Designing a minibinder against a DUF4261 domain-containing protein

The target is a DUF4261 domain-containing protein from Nitrospirota.

Target sequence: MKIRRKAAKLPPSAPPLYIVGYRSSPPPPEELAIWFNLEYGGPLRLQADPGPSLGGSSQLRAAHGPWEAAIRLLLPAADAEAWQESLAWGHPNAGQVLLMRTSPSKAIDLVLHAARLARGLTLLTGGTAYDLRTQTYLNPSDWQDRPLTQFAACDHMTVEQSDADEAGRERFYTKGLAKFGLDELEVFRPMGLPGRPTSERLTDIAEMIIRLGQSPKVGASLTVPDIGLTLSITKHRTVPAAEGPVAFREVAW

Starting binder sequence: GVRRWPPKGSAQPRRMAEDYDYDAERRAADRMAAYVEKNFGDFDEFADYVFDPEARRAWLARR

Computed backbone of the complex, before any changes:
Amino acid sequence: MKIRRKAAKLPPSAPPLYIVGYRSSPPPPEELAIWFNLEYGGPLRLQADPGPSLGGSSQLRAAHGPWEAAIRLLLPAADAEAWQESLAWGHPNAGQVLLMRTSPSKAIDLVLHAARLARGLTLLTGGTAYDLRTQTYLNPSDWQDRPLTQFAACDHMTVEQSDADEAGRERFYTKGLAKFGLDELEVFRPMGLPGRPTSERLTDIAEMIIRLGQSPKVGASLTVPDIGLTLSITKHRTVPAAEGPVAFREVAW
Amino acid sequence: GVRRWPPKGSAQPRRMAEDYDYDAERRAADRMAAYVEKNFGDFDEFADYVFDPEARRAWLARR
């Protein structure tokens, strides 16, 4: 039975998960290490798994300090047509796919390590990354705008806005906080207000909560120091989603 | 519909508003998520299929 309790319980965290689609050959592992060491300081330690891998693909482990990610350099061709279609947005002729997964962790530095590897794989191949946790595409120019020299929450999350409900309230919500073992955030606001300030405040709140390291309880009142914003945590709910159940904390300010 | 907002501090509203089709990107992401849900159940089972030989074998045997 393949039940993973996605309908009954929320998993503790949803570690970073990236796909990089590209047309050319994958970078040699030492090229990735050289790039990483120059960009972020090293050493990046690379270990290939011994022996033949299942389905002819290889697996590489990439570690920097205590932070490790597994990279599979070639996707099995079982559903090659579906993979081409899924990656067509960023790279319509992508011939190979790299997948990256980290171990579960709440550590900011593990999330940053994974993003830096995805950045390197994308830039060195000229490909396009797909962040499965935020469901966003990141091409080389997107990564140029995210140098990842230090941690910033906005590099690892997105804010989405849905249409107004029957009460005329627009929902803004985050994707990506699960990478840190945290509930996502949501806010409901009246129609007609500019969306960008709401999105930026939600991002600032997320930054603070990520640095706190745990989701605040319903009823808590918090202040984001840099902008003087006081907010409250008003509700907690879990909703079904393609990635499994997603927990939300509603904020209000 | 659903709209994604640019990262905080982005100074690209002209290109993002005029040249970039966020709706097309979102539709591509929805197709990817639907493909994963249909074939694997969720993103974690998909990752297990790719990285865990036992999970891959079990997936291939499932009808």

All structures and outcomes described here are computed predictions, plausible but untested by experiment.

Step 1. Mutating binder Pro13 to Asp is predicted to be advantageous. The proline, in the first helix, only grazes target Arg196, whereas the aspartate forms a salt bridge with it. Binder Pro6 and Lys8 also engage Arg196, and Ala11 meets target Ser141, although Lys8 leaves target Glu200 and Asp204, and Trp5 stops packing against target Gln161. The new charge pair probably outweighs these losses. This variant becomes the incumbent, the best design so far and the basis for the next mutation.

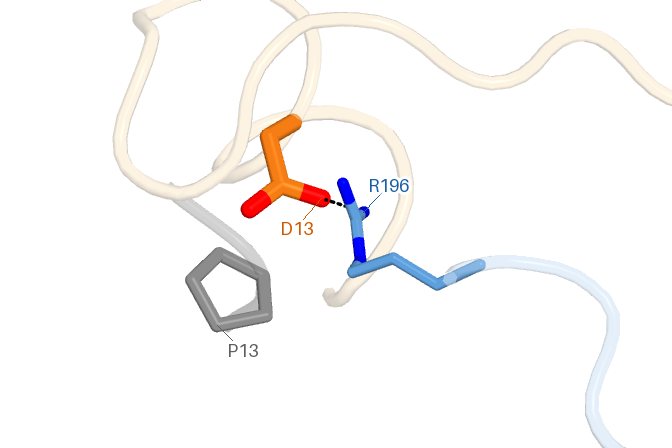
Pro13 to Asp beside target Arg196, with the old binder laid onto the new pose, the old side chain in gray, the new in orange and the target in blue. Each close-up shows one of several predicted models, with close polar atoms joined by dashes; the description keeps to bonds found in a majority of the models.

Step 2. With binder Ala47 to Tyr, in the third helix, the modelled interaction gets weaker. Alanine sits against target Leu17 and Met100; tyrosine keeps Leu17 but trades Met100 for Arg101. New polar contacts elsewhere do not compensate. The site seems better suited to a methyl group than to a bulky ring, and Ala47 stays.

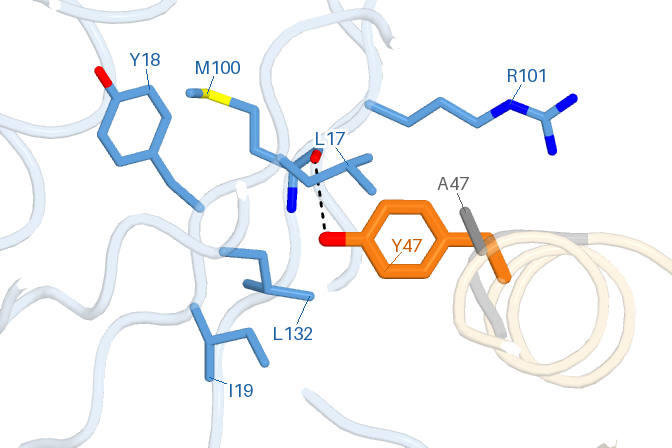
Ala47 to Tyr among target Leu17, Ile19, Met100, Arg101 and Leu132.

Step 3. Binder Arg3 to Thr is far inferior by the score. Arg3 lies in the binder's short strand, where its backbone hydrogen bonds to that of target Gln161. The threonine variant cannot be placed reliably on the target. Since threonine could in principle make the same backbone bond, that contact does not explain the loss. The incumbent stands.

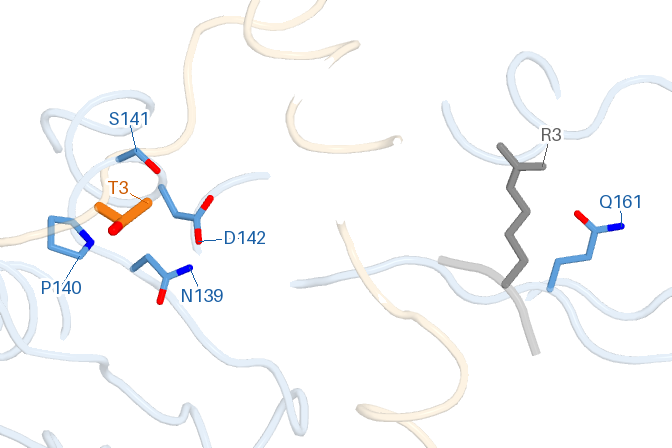
Arg3 to Thr, with the variant laid onto the earlier pose, near target Asn139, Ser141, Asp142 and Gln161.

Step 4. Changing binder Asp44 to Asn, in the third helix, makes the modelled interaction stronger. A salt bridge with target Arg133 becomes a hydrogen bond, and binder Tyr49 loses its contact with target Asp79. The neutral amide keeps the shape and polarity of the acid, but the contacts do not show why it is preferred. Asn44 joins Asp13 in the incumbent.

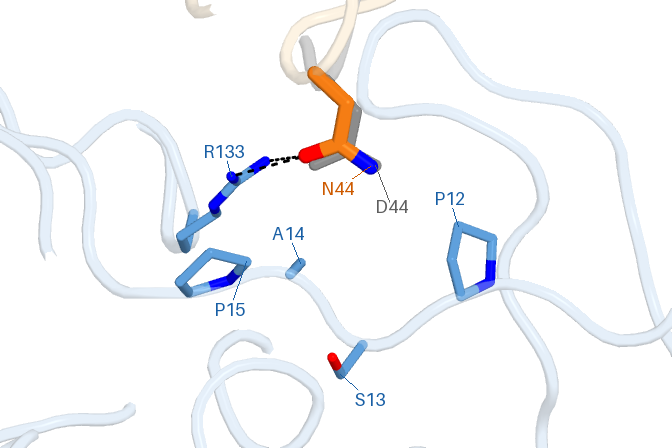
Asp44 to Asn beside target Arg133 and the stretch from Pro12 to Pro15.

Step 5. Binder Asp21 to Leu is predicted to be severely damaging. From the loop before the second helix, the aspartate scarcely reaches target Trp89, while leucine rests against it. Other contacts rearrange: binder Lys8 gains a salt bridge with target Asp142, but Pro6 and Lys8 release target Arg196, and Ala11 leaves target Ser141. Those losses may cost more than the hydrophobic contact returns, and Asp21 is kept.

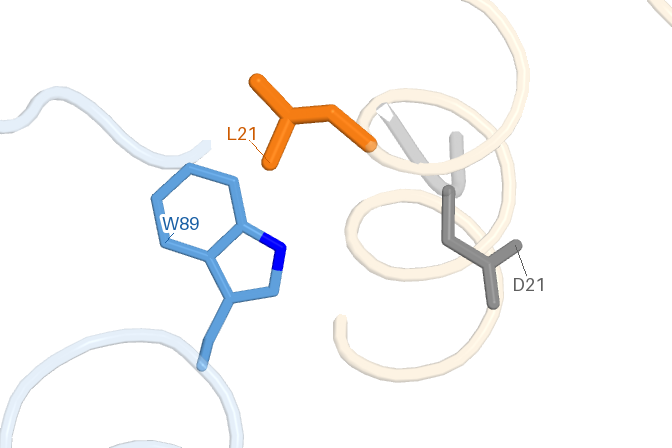
Asp21 to Leu next to target Trp89.

Step 6. The mutation of binder Arg56 to Leu, in the fourth helix, leaves the modelled interaction much weaker. The arginine touches target Leu54 and lies near the like charge of target Arg72. Leucine removes that apparent repulsion and contacts target Pro52 instead. However, binder Trp5 loses its backbone hydrogen bond with target Val159, and binder Phe46 parts from target Trp83, which may account for the decline. Arg56 remains.

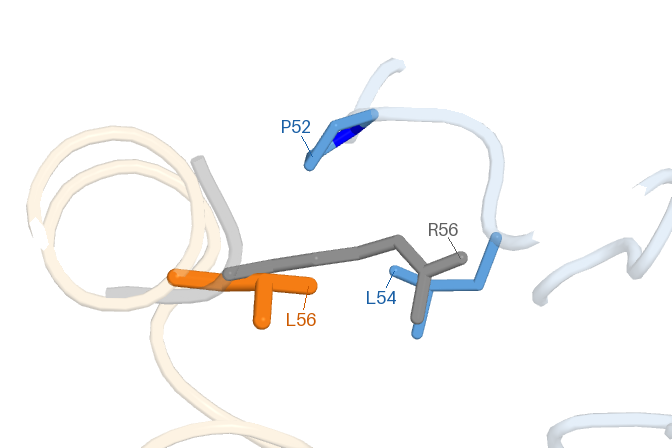
Arg56 to Leu near target Pro52 and Leu54, with the old binder laid onto the new pose.

Step 7. Binder Glu25 to Ser, in the second helix, is inferior by the score. Glutamate lies against two target aromatics, Trp89 and Tyr137, while serine reaches only Trp89. Binder Arg4 gains contacts elsewhere, but the likely lesson is that serine is too short to span both rings. The incumbent keeps Glu25.

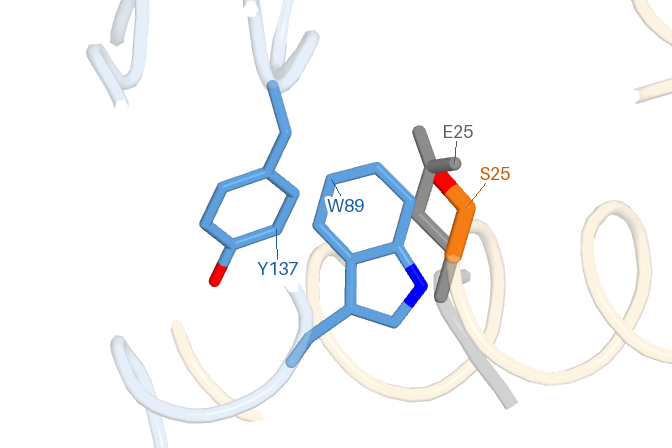
Glu25 to Ser with target Trp89 and Tyr137.

Step 8. Mutating binder Val50 to Ile is predicted to be tolerated, with no clear change. Both side chains, in the third helix, nestle against target Arg72 and Leu99. The larger isoleucine also reaches target Leu74, but the hydrogen bond from its backbone to Arg72 is lost. Gain and loss plausibly cancel, and valine is retained.

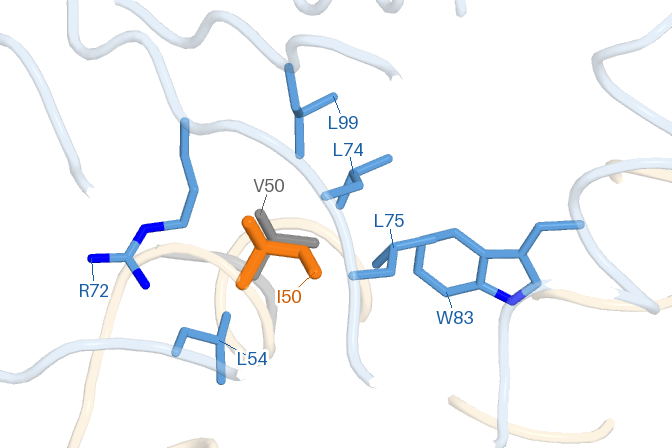
Val50 to Ile among target Leu54, Arg72, Leu74, Trp83 and Leu99.

Step 9. The modelled interaction gets far weaker with binder Phe51 to Asp. This ring in the third helix fills a site lined by target Gln59, Ala70, Ile71, Arg72, Leu99, Met100 and Arg101. Aspartate finds no lasting partner there, the binder shifts, and the backbone bond between binder Trp5 and target Val159 is lost. Despite its arginines, the site appears to need a broad nonpolar surface more than a negative charge. Phe51 stays.

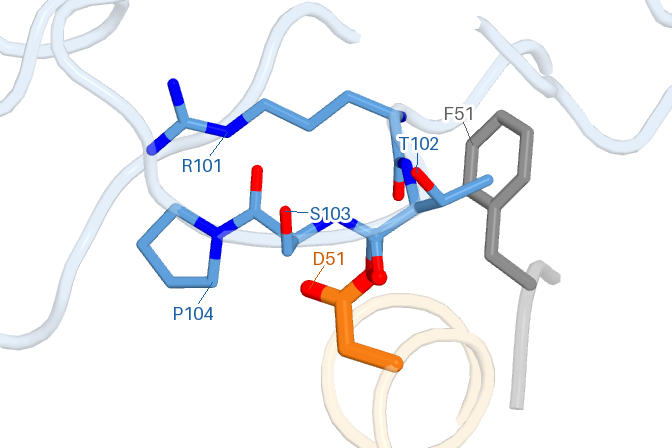
Phe51 to Asp near target Arg101 through Pro104, with the old binder laid onto the new pose.

Step 10. Binder Met32 to Phe, in the second helix, is superior by the score. Methionine contacts target Trp83, Ser86 and Tyr130. Phenylalanine gives up Trp83 and a backbone hydrogen bond to Ser86, but still lies against Ser86 and Tyr130 and adds target Ile19 and Leu132. The rigid ring probably fills this largely hydrophobic patch more completely. The incumbent now carries Asp13, Phe32 and Asn44.

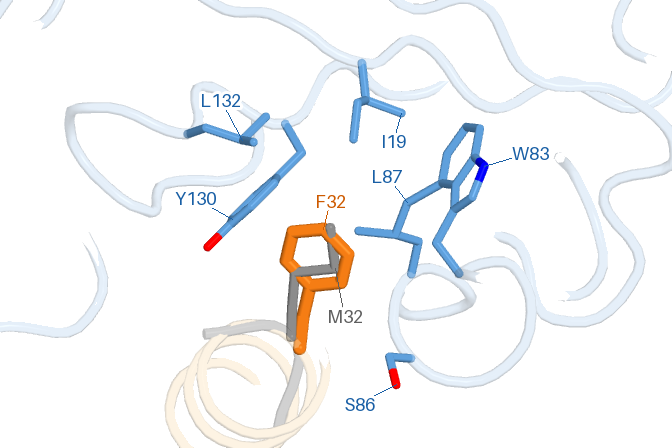
Met32 to Phe among target Ile19, Trp83, Ser86, Tyr130 and Leu132.

Step 11. Changing binder Leu60 to Met leaves the modelled interaction about the same. Leucine, in the fourth helix, only brushes target Leu54, and methionine makes no persistent contact. An exchange of similar nonpolar residues at the edge of the interface presumably has little to alter. The mutation is not carried forward.

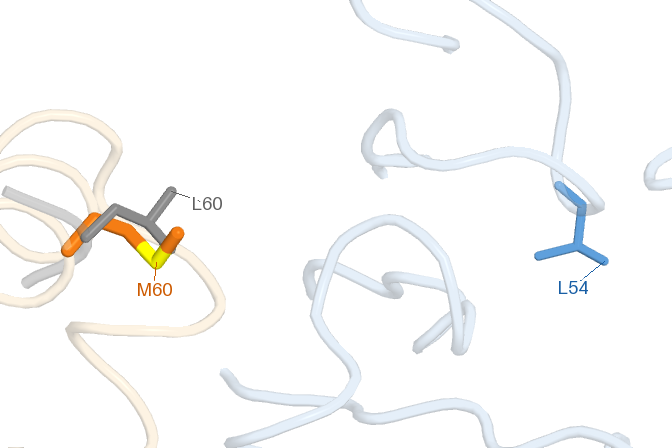
Leu60 to Met near target Leu54.

Step 12. Binder Glu25 to Phe is predicted to be highly damaging. The ring keeps the contacts with target Trp89 and Tyr137 and adds target Gly90 and Thr128, while its backbone hydrogen bonds to Tyr137. Yet the binder moves on the target, and its Pro6 and Lys8 lose hold of target Arg196. Making room for the ring seems to disturb the wider interface, so richer local packing can mislead. The incumbent is unchanged.

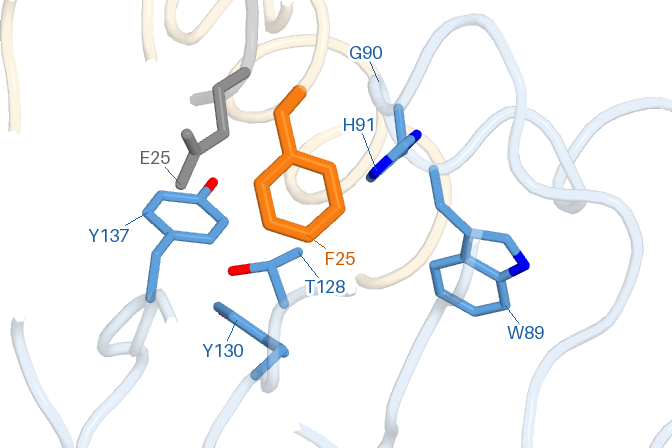
Glu25 to Phe near target Trp89, Gly90, Thr128 and Tyr137, with the old binder laid onto the new pose.

Step 13. With binder Arg3 to Asn, the design is far inferior by the score. The binder settles in a different position, with Asn3 hydrogen bonding to target Ser24 in place of the backbone pairing with target Gln161. Binder Gly1 and Val2 also leave target Asp163 and Glu160. Together with the threonine result, this suggests that arginine helps keep the strand in place, though the contacts do not reveal how. Arg3 is kept.

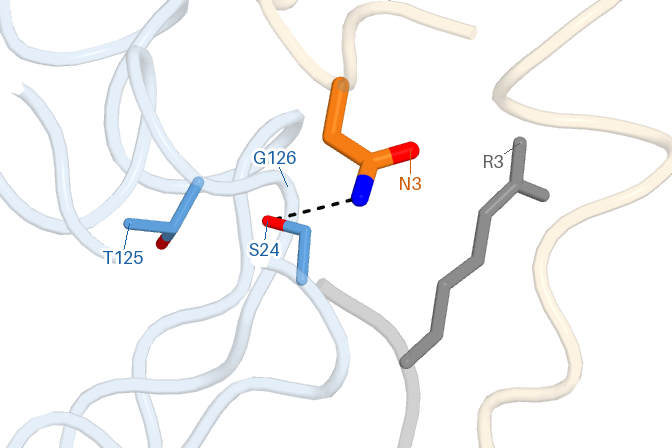
Arg3 to Asn near target Ser24, Thr125 and Gly126, with the old binder laid onto the new pose.

Step 14. Binder Glu25 to Tyr makes the modelled interaction weaker. Tyrosine stays against target Tyr137 and hydrogen bonds to the backbone of target Gln135, but it leaves target Trp89, and binder Trp5 loses target Phe172. Among the residues tried here, only glutamate touches both Trp89 and Tyr137 without displacing the binder, perhaps because it is long yet slender and flexible. It remains in the incumbent.

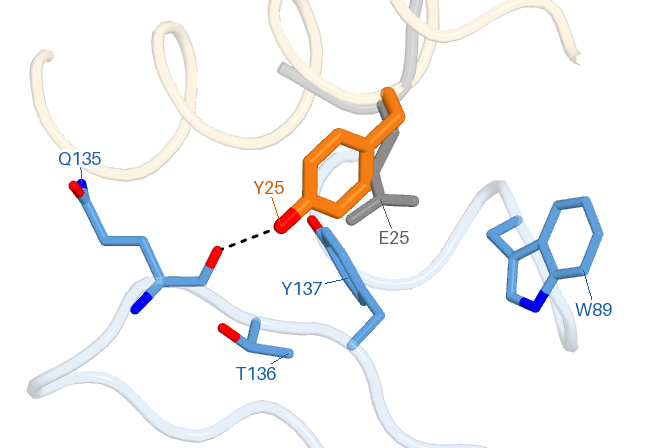
Glu25 to Tyr with target Trp89, Gln135, Thr136 and Tyr137.

Step 15. Mutating binder Asp48 to Ala, in the third helix, is predicted to be tolerated, without clear benefit. The salt bridge with target Arg101 disappears, and alanine has no regular partner. Meanwhile binder Asp42 and Phe43 gain contacts with target Gly244 and Ala242, respectively. Either these compensate or the salt bridge contributes little. Asp48 stays.

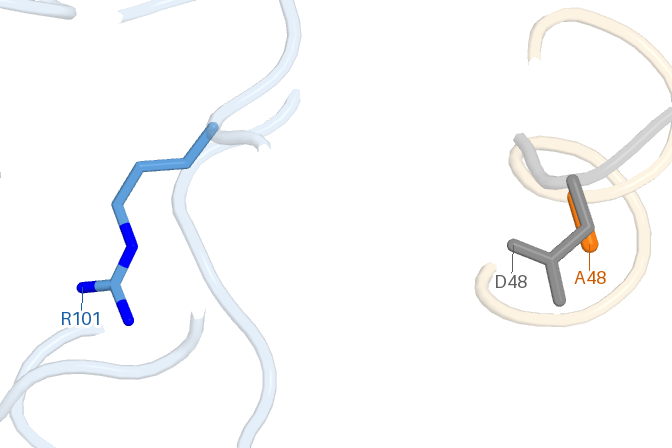
Asp48 to Ala beside target Arg101.

Step 16. Binder Gly1 to Lys is about level with the incumbent by the score. Both terminal residues hydrogen bond to target Asp163 through their backbone. The lysine side chain adds no salt bridge despite the nearby acid, which probably explains why so little changes. Glycine is retained.

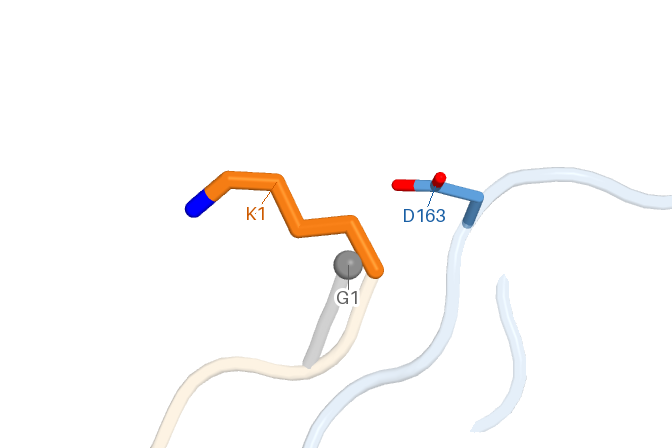
Gly1 to Lys beside target Asp163.

The best design overall is the incumbent from step 10, combining Pro13 to Asp, Met32 to Phe and Asp44 to Asn. It is far superior to the starting design by the score, and its interface is predicted with confidence.

Final binder sequence: GVRRWPPKGSAQDRRMAEDYDYDAERRAADRFAAYVEKNFGDFNEFADYVFDPEARRAWLARR

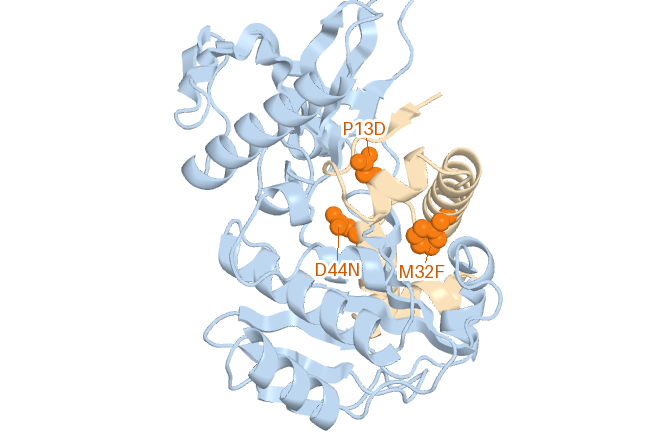
The whole final complex, with the target in pale blue, the binder in pale orange and the side chains that differ from the start as orange spheres.

For this target, the predictions favor a binder that combines strand pairing with hydrophobic packing from its helices. The backbones of binder Gly1, Arg3 and Trp5 pair with target Asp163, Gln161 and Val159, and the Trp5 ring lies against target Phe172 and Arg196. Arginine is preferred at position 3, even though its contact is through the backbone.

In the binder's helices, the predictions favor phenylalanine at 32, against target Ile19, Tyr130 and Leu132, and at 51, against target Ala70 to Arg72 and Leu99 to Arg101. Binder Phe43 and Phe46 extend this nonpolar face, although neither is varied here. Position 47 suits a small alanine, and position 50 accepts valine or isoleucine. Among polar residues, the preferences are aspartate at 13 opposite target Arg196, asparagine at 44 beside target Arg133, and glutamate at 25 across target Trp89 and Tyr137. Binder positions 1, 48 and 60 each tolerate the one alternative tried.

The predictions disfavor threonine or asparagine at binder position 3, an acid in place of Phe51, a bulky ring at 47, serine or an aromatic at 25, and leucine in place of Asp21 or Arg56. More generally, they favor added hydrophobic contact only where the strand pairing and the contacts around target Arg196 survive it.